# An antibody Fv against a peptidyl-prolyl isomerase

A tryptophan in a surface loop was the most distinctive residue of this site on the target, a peptidyl-prolyl cis-trans isomerase. Around it lay a glycine-rich stretch leading into a glutamate, a tyrosine, and a helix ending in paired lysines. All structures here were predicted, and every binding outcome was computed from their interfaces rather than measured.

Target sequence: MCCEILGYVRLNTTHGQINLELHCDITPKTCENFIILCKKGYYNGTQFHRSIRHFMIQGGDPTGKGTGGESAWTDAFEDEIRPNLHHEGRGVLSMANSGPATNKSQFFITYRSCKHLDGKHTIFGKNL

Starting Fv: VH: QVQLQQSGADLVRPGASVKLSCTASGFTFTSYYMHWVKQRPEQGLEWIGRIYPGSGKTKYAPKFQDKATLTADTSSNTAYLQLSSLTSEDTAVYYCGRGNWPGSWGQGTTLTVSS VL: DIVMTQSQKLMSTSVGDRVSITCKASQIVDGIVAWYQQKPGQSPKPLIYLASRRFTGVPDRFTGSGSGTDFTLTINNVQSDDLADYFCLQALQDPQTFGAGTKLELK

In silico complex, binder last:
Amino acid sequence: MCCEILGYVRLNTTHGQINLELHCDITPKTCENFIILCKKGYYNGTQFHRSIRHFMIQGGDPTGKGTGGESAWTDAFEDEIRPNLHHEGRGVLSMANSGPATNKSQFFITYRSCKHLDGKHTIFGKNL
Amino acid sequence: QVQLQQSGADLVRPGASVKLSCTASGFTFTSYYMHWVKQRPEQGLEWIGRIYPGSGKTKYAPKFQDKATLTADTSSNTAYLQLSSLTSEDTAVYYCGRGNWPGSWGQGTTLTVSS
Amino acid sequence: DIVMTQSQKLMSTSVGDRVSITCKASQIVDGIVAWYQQKPGQSPKPLIYLASRRFTGVPDRFTGSGSGTDFTLTINNVQSDDLADYFCLQALQDPQTFGAGTKLELK
Repeated sequence: MCCEILGYVRLNTTHGQINLELHCDITPKTCENFIILCKKGYYNGTQFHRSIRHFMIQGGDPTGKGTGGESAWTDAFEDEIRPNLHHEGRGVLSMANSGPATNKSQFFITYRSCKHLDGKHTIFGKNL
Repeated sequence: QVQLQQSGADLVRPGASVKLSCTASGFTFTSYYMHWVKQRPEQGLEWIGRIYPGSGKTKYAPKFQDKATLTADTSSNTAYLQLSSLTSEDTAVYYCGRGNWPGSWGQGTTLTVSS
Repeated sequence: DIVMTQSQKLMSTSVGDRVSITCKASQIVDGIVAWYQQKPGQSPKPLIYLASRRFTGVPDRFTGSGSGTDFTLTINNVQSDDLADYFCLQALQDPQTFGAGTKLELK
């Protein structure tokens, strides 16, 4: 994939464009991390390494194995959980993690409601 | 503690090749970019390139594309910089660095290329 | 390639002074700039990333500022331990490029 910043973020993938509106006012640290990694080309050539039909697609890992990634903040960073944001419906942009405060570069986009992820993953945008 | 331990000083003849090492400890080696930087006397720092040890993916500065080869051995947590067809212009201190900026640096390896 | 220009090669100062070291990019770098300190015989030490954020352990008398093409490292209340070379780096576009450095010395 390859990123463009156009007042929103466009991911140019082999399966077309994914246009993402970011919740910059609500989850500023997570959004800034994503924008910086896009600007640096960190995501260029990475794949959606995990795709589960009727659930979500996950990407943003330079290893392609789900084990890698580095944040813009020199280390893993804290969650930005908001009570008014839910993994409801298709097209929710959220951070992948391995527990509390383990955000780095990996993210997912929902295909359907994933409310079991509420309170556990930072929702930071949506597919337009 | 994050540590990057580089190989010792080396003296080599023009035309030879050399392989410099950078051994990592105190962090997950496969999860961070490793950068290599050249510093010559009276010169600033020059970025050679980076490698992502978890994938082997590399990127080089154009001036080093035909000079340098970056590799990583994940079993020994060691990144390597190979320099080929050495000339006096390759005499320098070489640093490895970890991370997007980088934020952690090895102690440097002095390479001297002399007839 | 983006050229990072540090126009002052050498700056003289006194302990307790406030010193500003400048770095100018040949094109907009979106604040993706870092600053490093290097003492003789040592590797570079990280000071600032993202133009204004301090690395862990860096004293708060070191501050970074700037945007677009113009960036500044400011050292407040200079200590003798701060006498070193200082380099900027742009990390937006490959190849990443460093400034030529600014040496800070005592008057």

Numbering is sequential along each chain. Binder residues carry VH or VL, and residues without a prefix belong to the target.

In the starting model, VL Y49, VL L50 and VL R53 surrounded W73, and VL R53 also formed a salt bridge with E32. VL CDR1 and CDR3 met the helical lysines K39 and K40. VH N100 sat among K40, Y42 and E70, while VH Y52 lay against P62 and T63. A script chose the substitutions, applying each set to the template, meaning the best design up to that point.

## VH Y32->H/VH N100->Q

With VH Y32->H/VH N100->Q, the predicted association with the target improved. In CDR1, the smaller histidine only grazed E70, where tyrosine had rested against it. In CDR3, glutamine kept the amide chemistry of asparagine and added a methylene. It still contacted K40, Y42 and E70 and kept the backbone hydrogen bond to K40, but lost the bonds to E70 and the S71 backbone. Nearby, VH Y52 left T63 and gained a hydrogen bond to Y42.

These contacts did not readily explain the gain, and neither substitution could be credited alone. This design became the template.

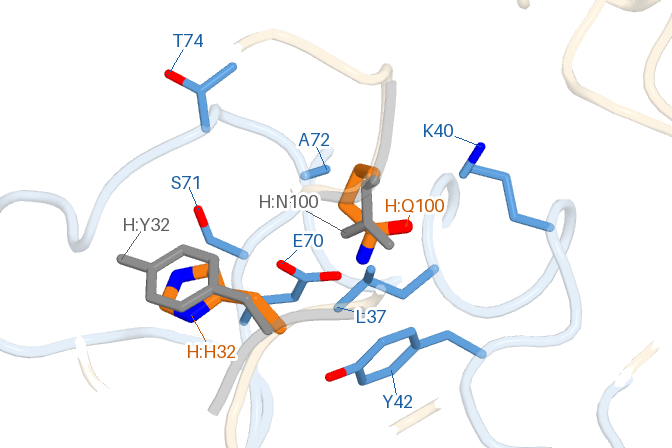
VH Y32->H/VH N100->Q near target K40, Y42 and E70, with old side chains in gray, new ones in orange and target residues in blue. These views use one predicted model apiece and draw its polar contacts as dashes; some don't hold up in repeat predictions, and the text doesn't count them.

## VL D30->N/VL I32->L

After VL D30->N/VL I32->L, the template was predicted to be by far the better binder. Both CDR1 positions drew away from K39: asparagine scarcely reached it, and leucine touched only K40, where isoleucine had touched both lysines. VL L92 also lost K39, and VH Q100 lost its backbone bond to K40.

Removing a negative charge beside a lysine and moving a side-chain branch probably loosened the fit along the helix, although the two effects were not separated. The template stayed.

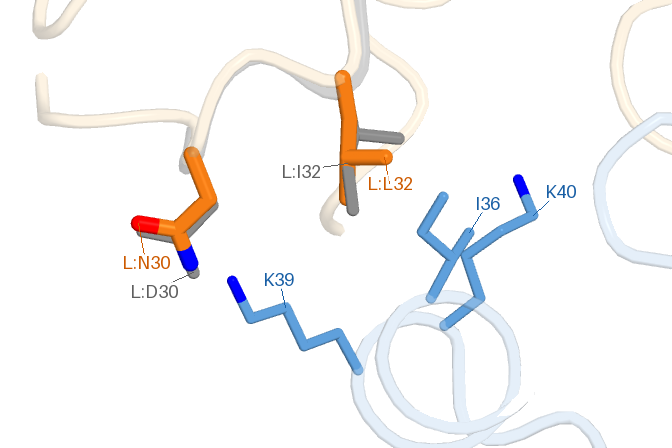
VL D30->N/VL I32->L beside target I36, K39 and K40.

## VH H32->N/VH Q100->E

Modelled binding after VH H32->N/VH Q100->E moved sharply downward. The complex could not be placed reliably, leaving no new contacts to read. In the template both positions lay near E70, so a glutamate at VH 100 may have been repelled despite the neighboring K40. The asparagine could also have contributed, and the pair was dropped.

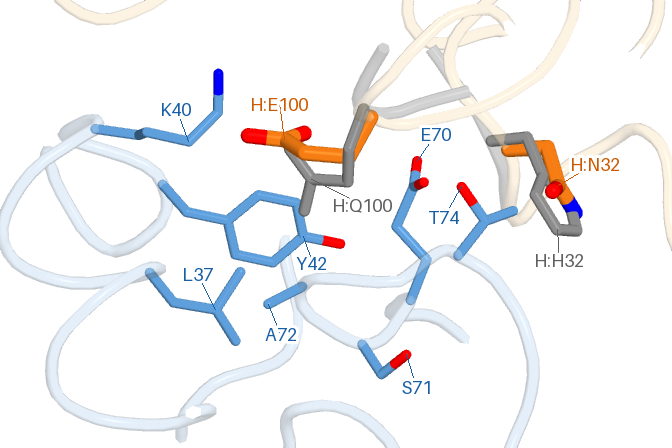
VH H32->N/VH Q100->E with target K40, Y42 and E70.

## VH Y52->L

With VH Y52->L, the computed association strengthened. This CDR2 tyrosine had touched P62 and hydrogen-bonded to Y42 and the G69 backbone. Leucine gave up both bonds but nestled against P62 and T63. VH Y33 now reached P62 too, and VH K57 bonded to its backbone, although VH Q100 lost its backbone bond to K40.

A compact aliphatic side chain suits a proline ring and a threonine methyl, and it may have let neighboring residues settle closer. The leucine was carried forward.

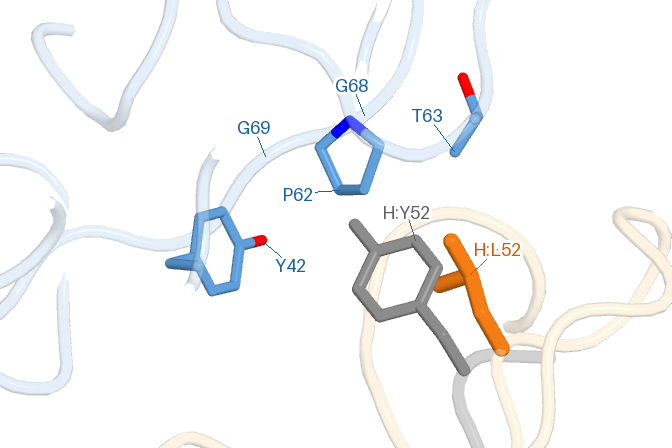
VH Y52->L among target Y42, P62, T63 and G69.

## VH S31->K/VH L52->F

Against VH S31->K/VH L52->F, the template remained much the stronger predicted binder. The variant gave no trustworthy binding geometry. In the template, VH S31 in CDR1 hydrogen-bonded to the T67 backbone, and VH L52 fitted against P62 and T63.

Both replacements added bulk, and the lysine brought a positive charge toward the region of K104. Crowding or repulsion was plausible, but neither could be established. Both were discarded.

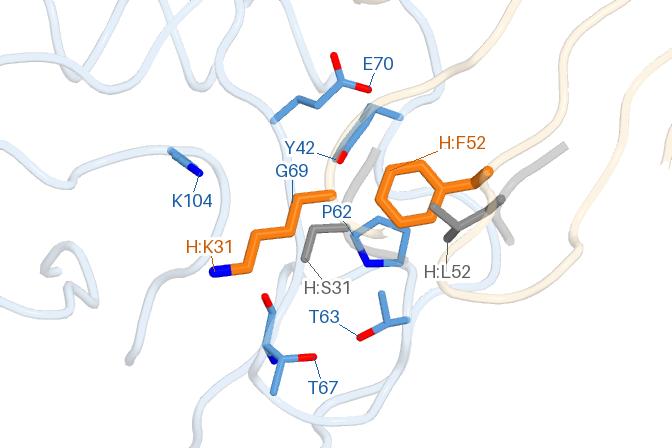
VH S31->K/VH L52->F near target P62, T63, T67 and K104.

## VH G99->S/VL I32->V

In the model, binding after VH G99->S/VL I32->V declined. The CDR3 glycine had only brushed E70, whereas serine hydrogen-bonded to it and touched T74. VH Q100 and VH W101 gained bonds along E70, S71 and A72. Valine still contacted K40, as isoleucine had.

The extra bonds did not account for the loss. Serine may have strained a loop that needed glycine, or the shorter valine may have covered K40 less well. The template was kept.

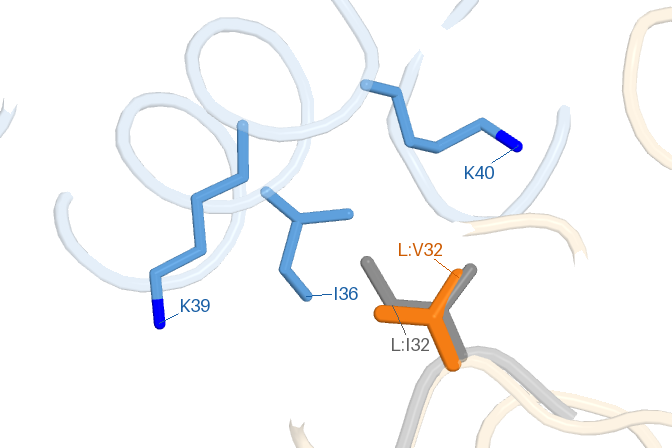
VL I32->V beside target I36, K39 and K40.

## VH S31->H/VH R98->S

With VH S31->H/VH R98->S, the predicted association deteriorated. Histidine preserved the bond to the T67 backbone and added contact with T67 and G68. At the base of CDR3, arginine had lightly touched T74 and D75, while serine made no lasting contact. VH Y33 lost P62, and VH G54 gained a backbone bond to K65.

Losing a positive charge near D75, or the arginine's support of the loop, may have outweighed the added contact. Neither substitution was retained.

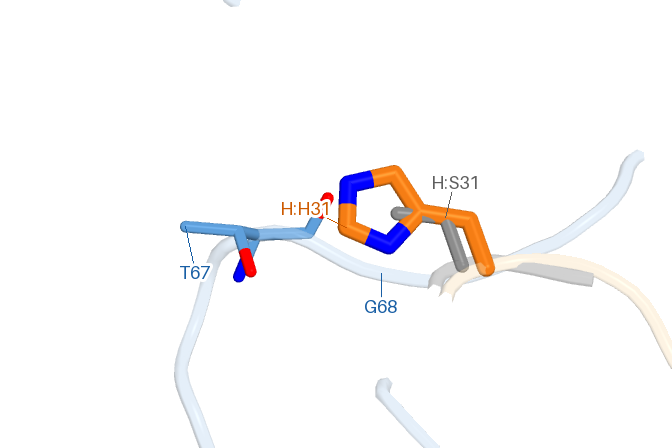
VH S31->H with target T67 and G68.

## VH Q100->L/VL Y49->T

VH Q100->L/VL Y49->T left the template as the better predicted binder. Leucine kept the contacts with K40, Y42 and E70, added L37 and A72, and made a backbone bond to E70. VH H32 also bonded to E70, and VH R98 formed a salt bridge with D75.

In the VL framework, however, threonine no longer reached W73 or T74, both of which tyrosine had covered. VL F55 lost T74, and VH Y33 lost P62. Uncovering the tryptophan was a likely cost, so the result did not rule out leucine at VH 100. The pair was set aside.

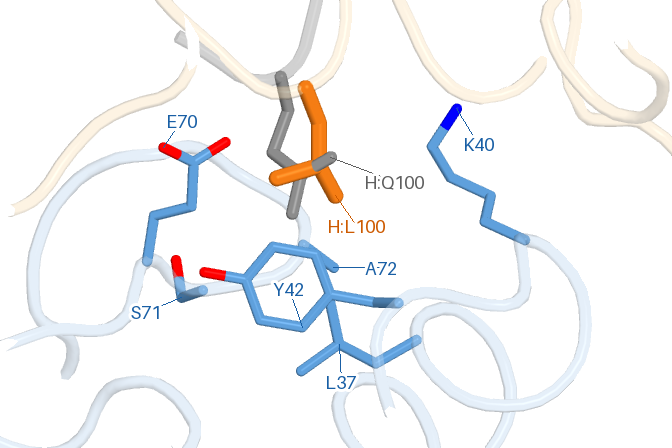
VH Q100->L among target L37, K40, Y42, E70 and A72.

## VH K57->Q/VL R53->L

Computed binding after VH K57->Q/VL R53->L moved downward. In VH CDR2, glutamine retained the lysine's hydrogen bond to the P62 backbone, and VH G54 gained a backbone bond to K65. In VL CDR2, leucine still lay against W73 but could not replace the salt bridge to E32.

Arginine had offered both a surface for the indole and a charge for the glutamate. The lost bridge was the clearest explanation, though both substitutions removed a positive charge. The template was unchanged.

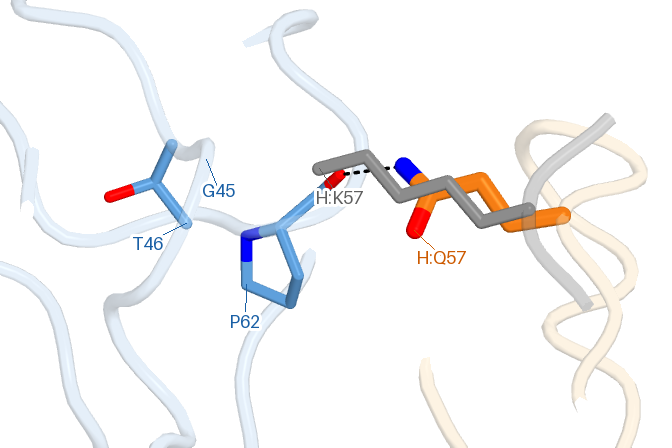
VH K57->Q near target G45, T46 and P62.

## VL A91->I/VL L92->I

With VL A91->I/VL L92->I, the modelled association held about level. In CDR3, VL I91 leaned on K40 in place of the alanine's backbone hydrogen bond, while VL I92 only skimmed the lysines, where leucine had rested on K39. VL I32 lost K40. VH Q100 gained bonds to K40 and the S71 backbone, and VH W101 to the A72 backbone.

Gains and losses apparently balanced, and the template was retained.

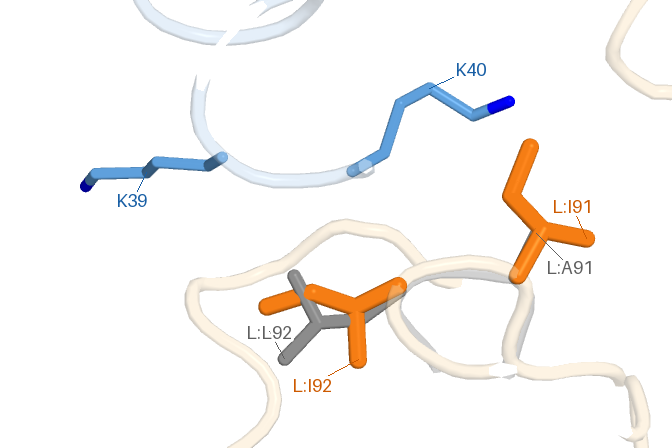
VL A91->I/VL L92->I beside target K39 and K40.

## VH Q100->S

After VH Q100->S, the template was again expected to bind better. Serine hydrogen-bonded to E70 through both backbone and side chain, and VH S31 and VH W101 gained bonds to G69 and A72. However, the glutamine's close contact with K40, Y42 and E70 disappeared.

This single substitution suggested that filling the space between those residues mattered more than adding hydrogen bonds, which compete with water. Glutamine stayed.

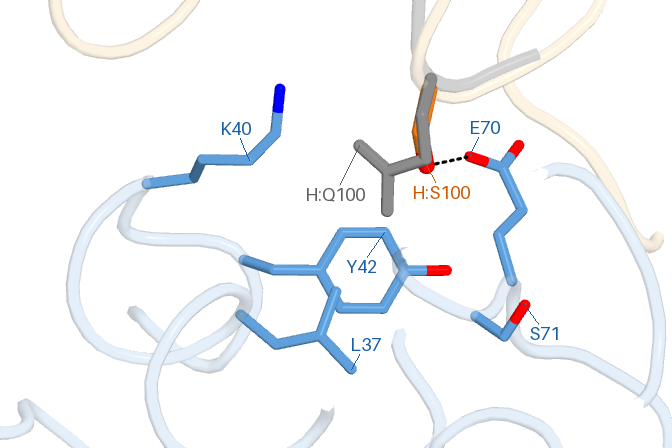
VH Q100->S among target K40, Y42 and E70.

## VH S31->W/VL I32->K

Predicted binding after VH S31->W/VL I32->K fell steeply, and the model found no dependable arrangement of the complex. Tryptophan replaced a small hydrogen-bonding residue at the T67 backbone, while lysine replaced a hydrophobic contact with K40. A clash at the first site and charge repulsion at the second were both possible. Neither substitution was kept.

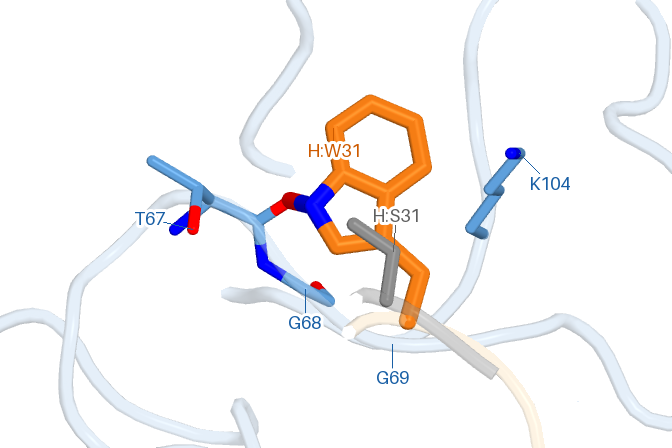
VH S31->W near target T67, G68, G69 and K104.

## VH P102->R/VH G103->Q

With VH P102->R/VH G103->Q, the predicted association improved. Neither CDR3 position had made steady contact before, and the arginine still made none. Glutamine reached T74, resting against it and hydrogen-bonding to its backbone. VH Q100 gained a backbone bond to E70, and VH W101 bonded to the A72 backbone.

The glutamine extended the interface, but removing proline may also have let the loop adjust, so the credit stayed with the pair. This design became the template.

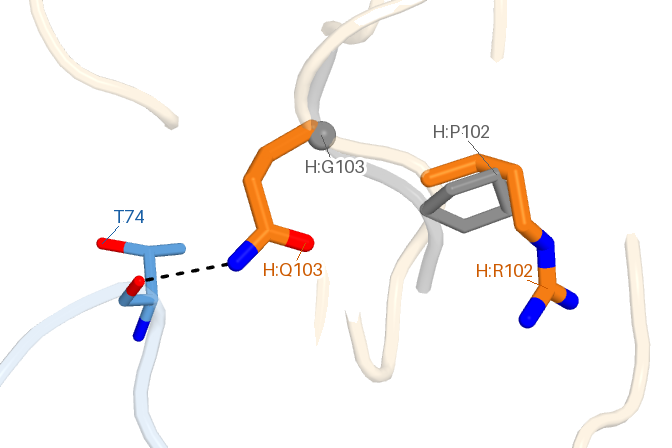
VH P102->R/VH G103->Q beside target T74.

## VH Q100->S with the altered CDR3

When VH Q100->S was applied to this template, the template was far the better binder in the prediction. Serine kept the backbone bond to E70 and added a side-chain bond, but lost the glutamine's snug contact with Y42 and E70. As before, a hydroxyl apparently could not compensate for the missing volume, and glutamine was kept.

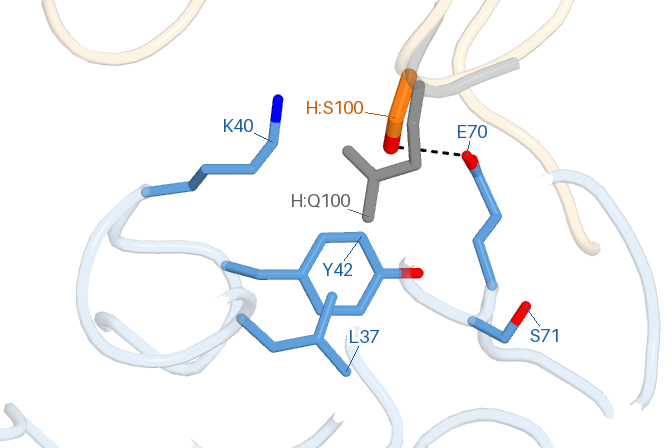
VH Q100->S with target L37, K40, Y42, E70 and S71.

## The resulting Fv and the target's preferences

The best design carried VH Y32->H/VH Y52->L/VH N100->Q/VH P102->R/VH G103->Q, with VL unchanged. It was predicted to bind far better than the starting Fv, and its interface was modelled with confidence.

Final Fv: VH: QVQLQQSGADLVRPGASVKLSCTASGFTFTSHYMHWVKQRPEQGLEWIGRILPGSGKTKYAPKFQDKATLTADTSSNTAYLQLSSLTSEDTAVYYCGRGQWRQSWGQGTTLTVSS VL: DIVMTQSQKLMSTSVGDRVSITCKASQIVDGIVAWYQQKPGQSPKPLIYLASRRFTGVPDRFTGSGSGTDFTLTINNVQSDDLADYFCLQALQDPQTFGAGTKLELK

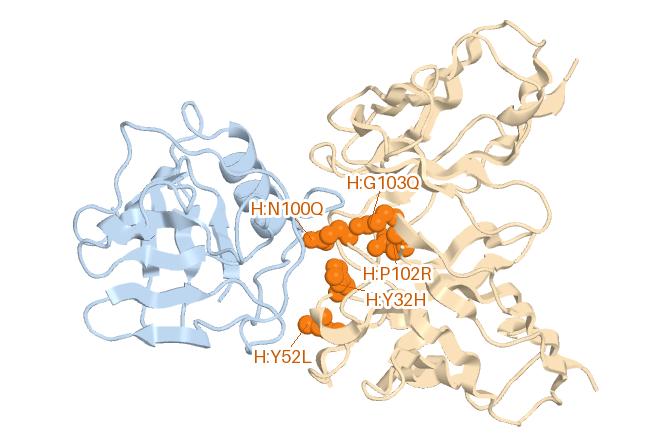
The whole final complex, with the target in pale blue, the binder in pale orange and side chains that differ from the start as orange spheres.

The clearest preferences came from single substitutions. The predictions favored leucine over tyrosine at VH 52, against P62 and T63. At VH 100 they favored glutamine over serine, probably because it filled the space by Y42 and E70. Along the adjoining loop, they favored VH R102 and VH Q103 together, with the glutamine reaching T74.

Paired substitutions supported the rest less directly. The predictions favored an aromatic VL Y49 over W73 and T74, and a cationic VL R53 spanning W73 and E32. At the helix, they favored acidic VL D30, which formed a salt bridge with K39 in the final model, and hydrophobic VL I32 against K40. Small VH S31 suited the T67 and G69 backbone, while VL 91 and VL 92 tolerated a pair of isoleucines.

The predictions disfavored designs that placed like charges beside E70 or K40, enlarged VH 31, or removed VH R98 or VH G99, though each of these came with a second substitution. Extra hydrogen bonds alone were a poor guide to predicted binding, especially when they came at the cost of close side-chain fit.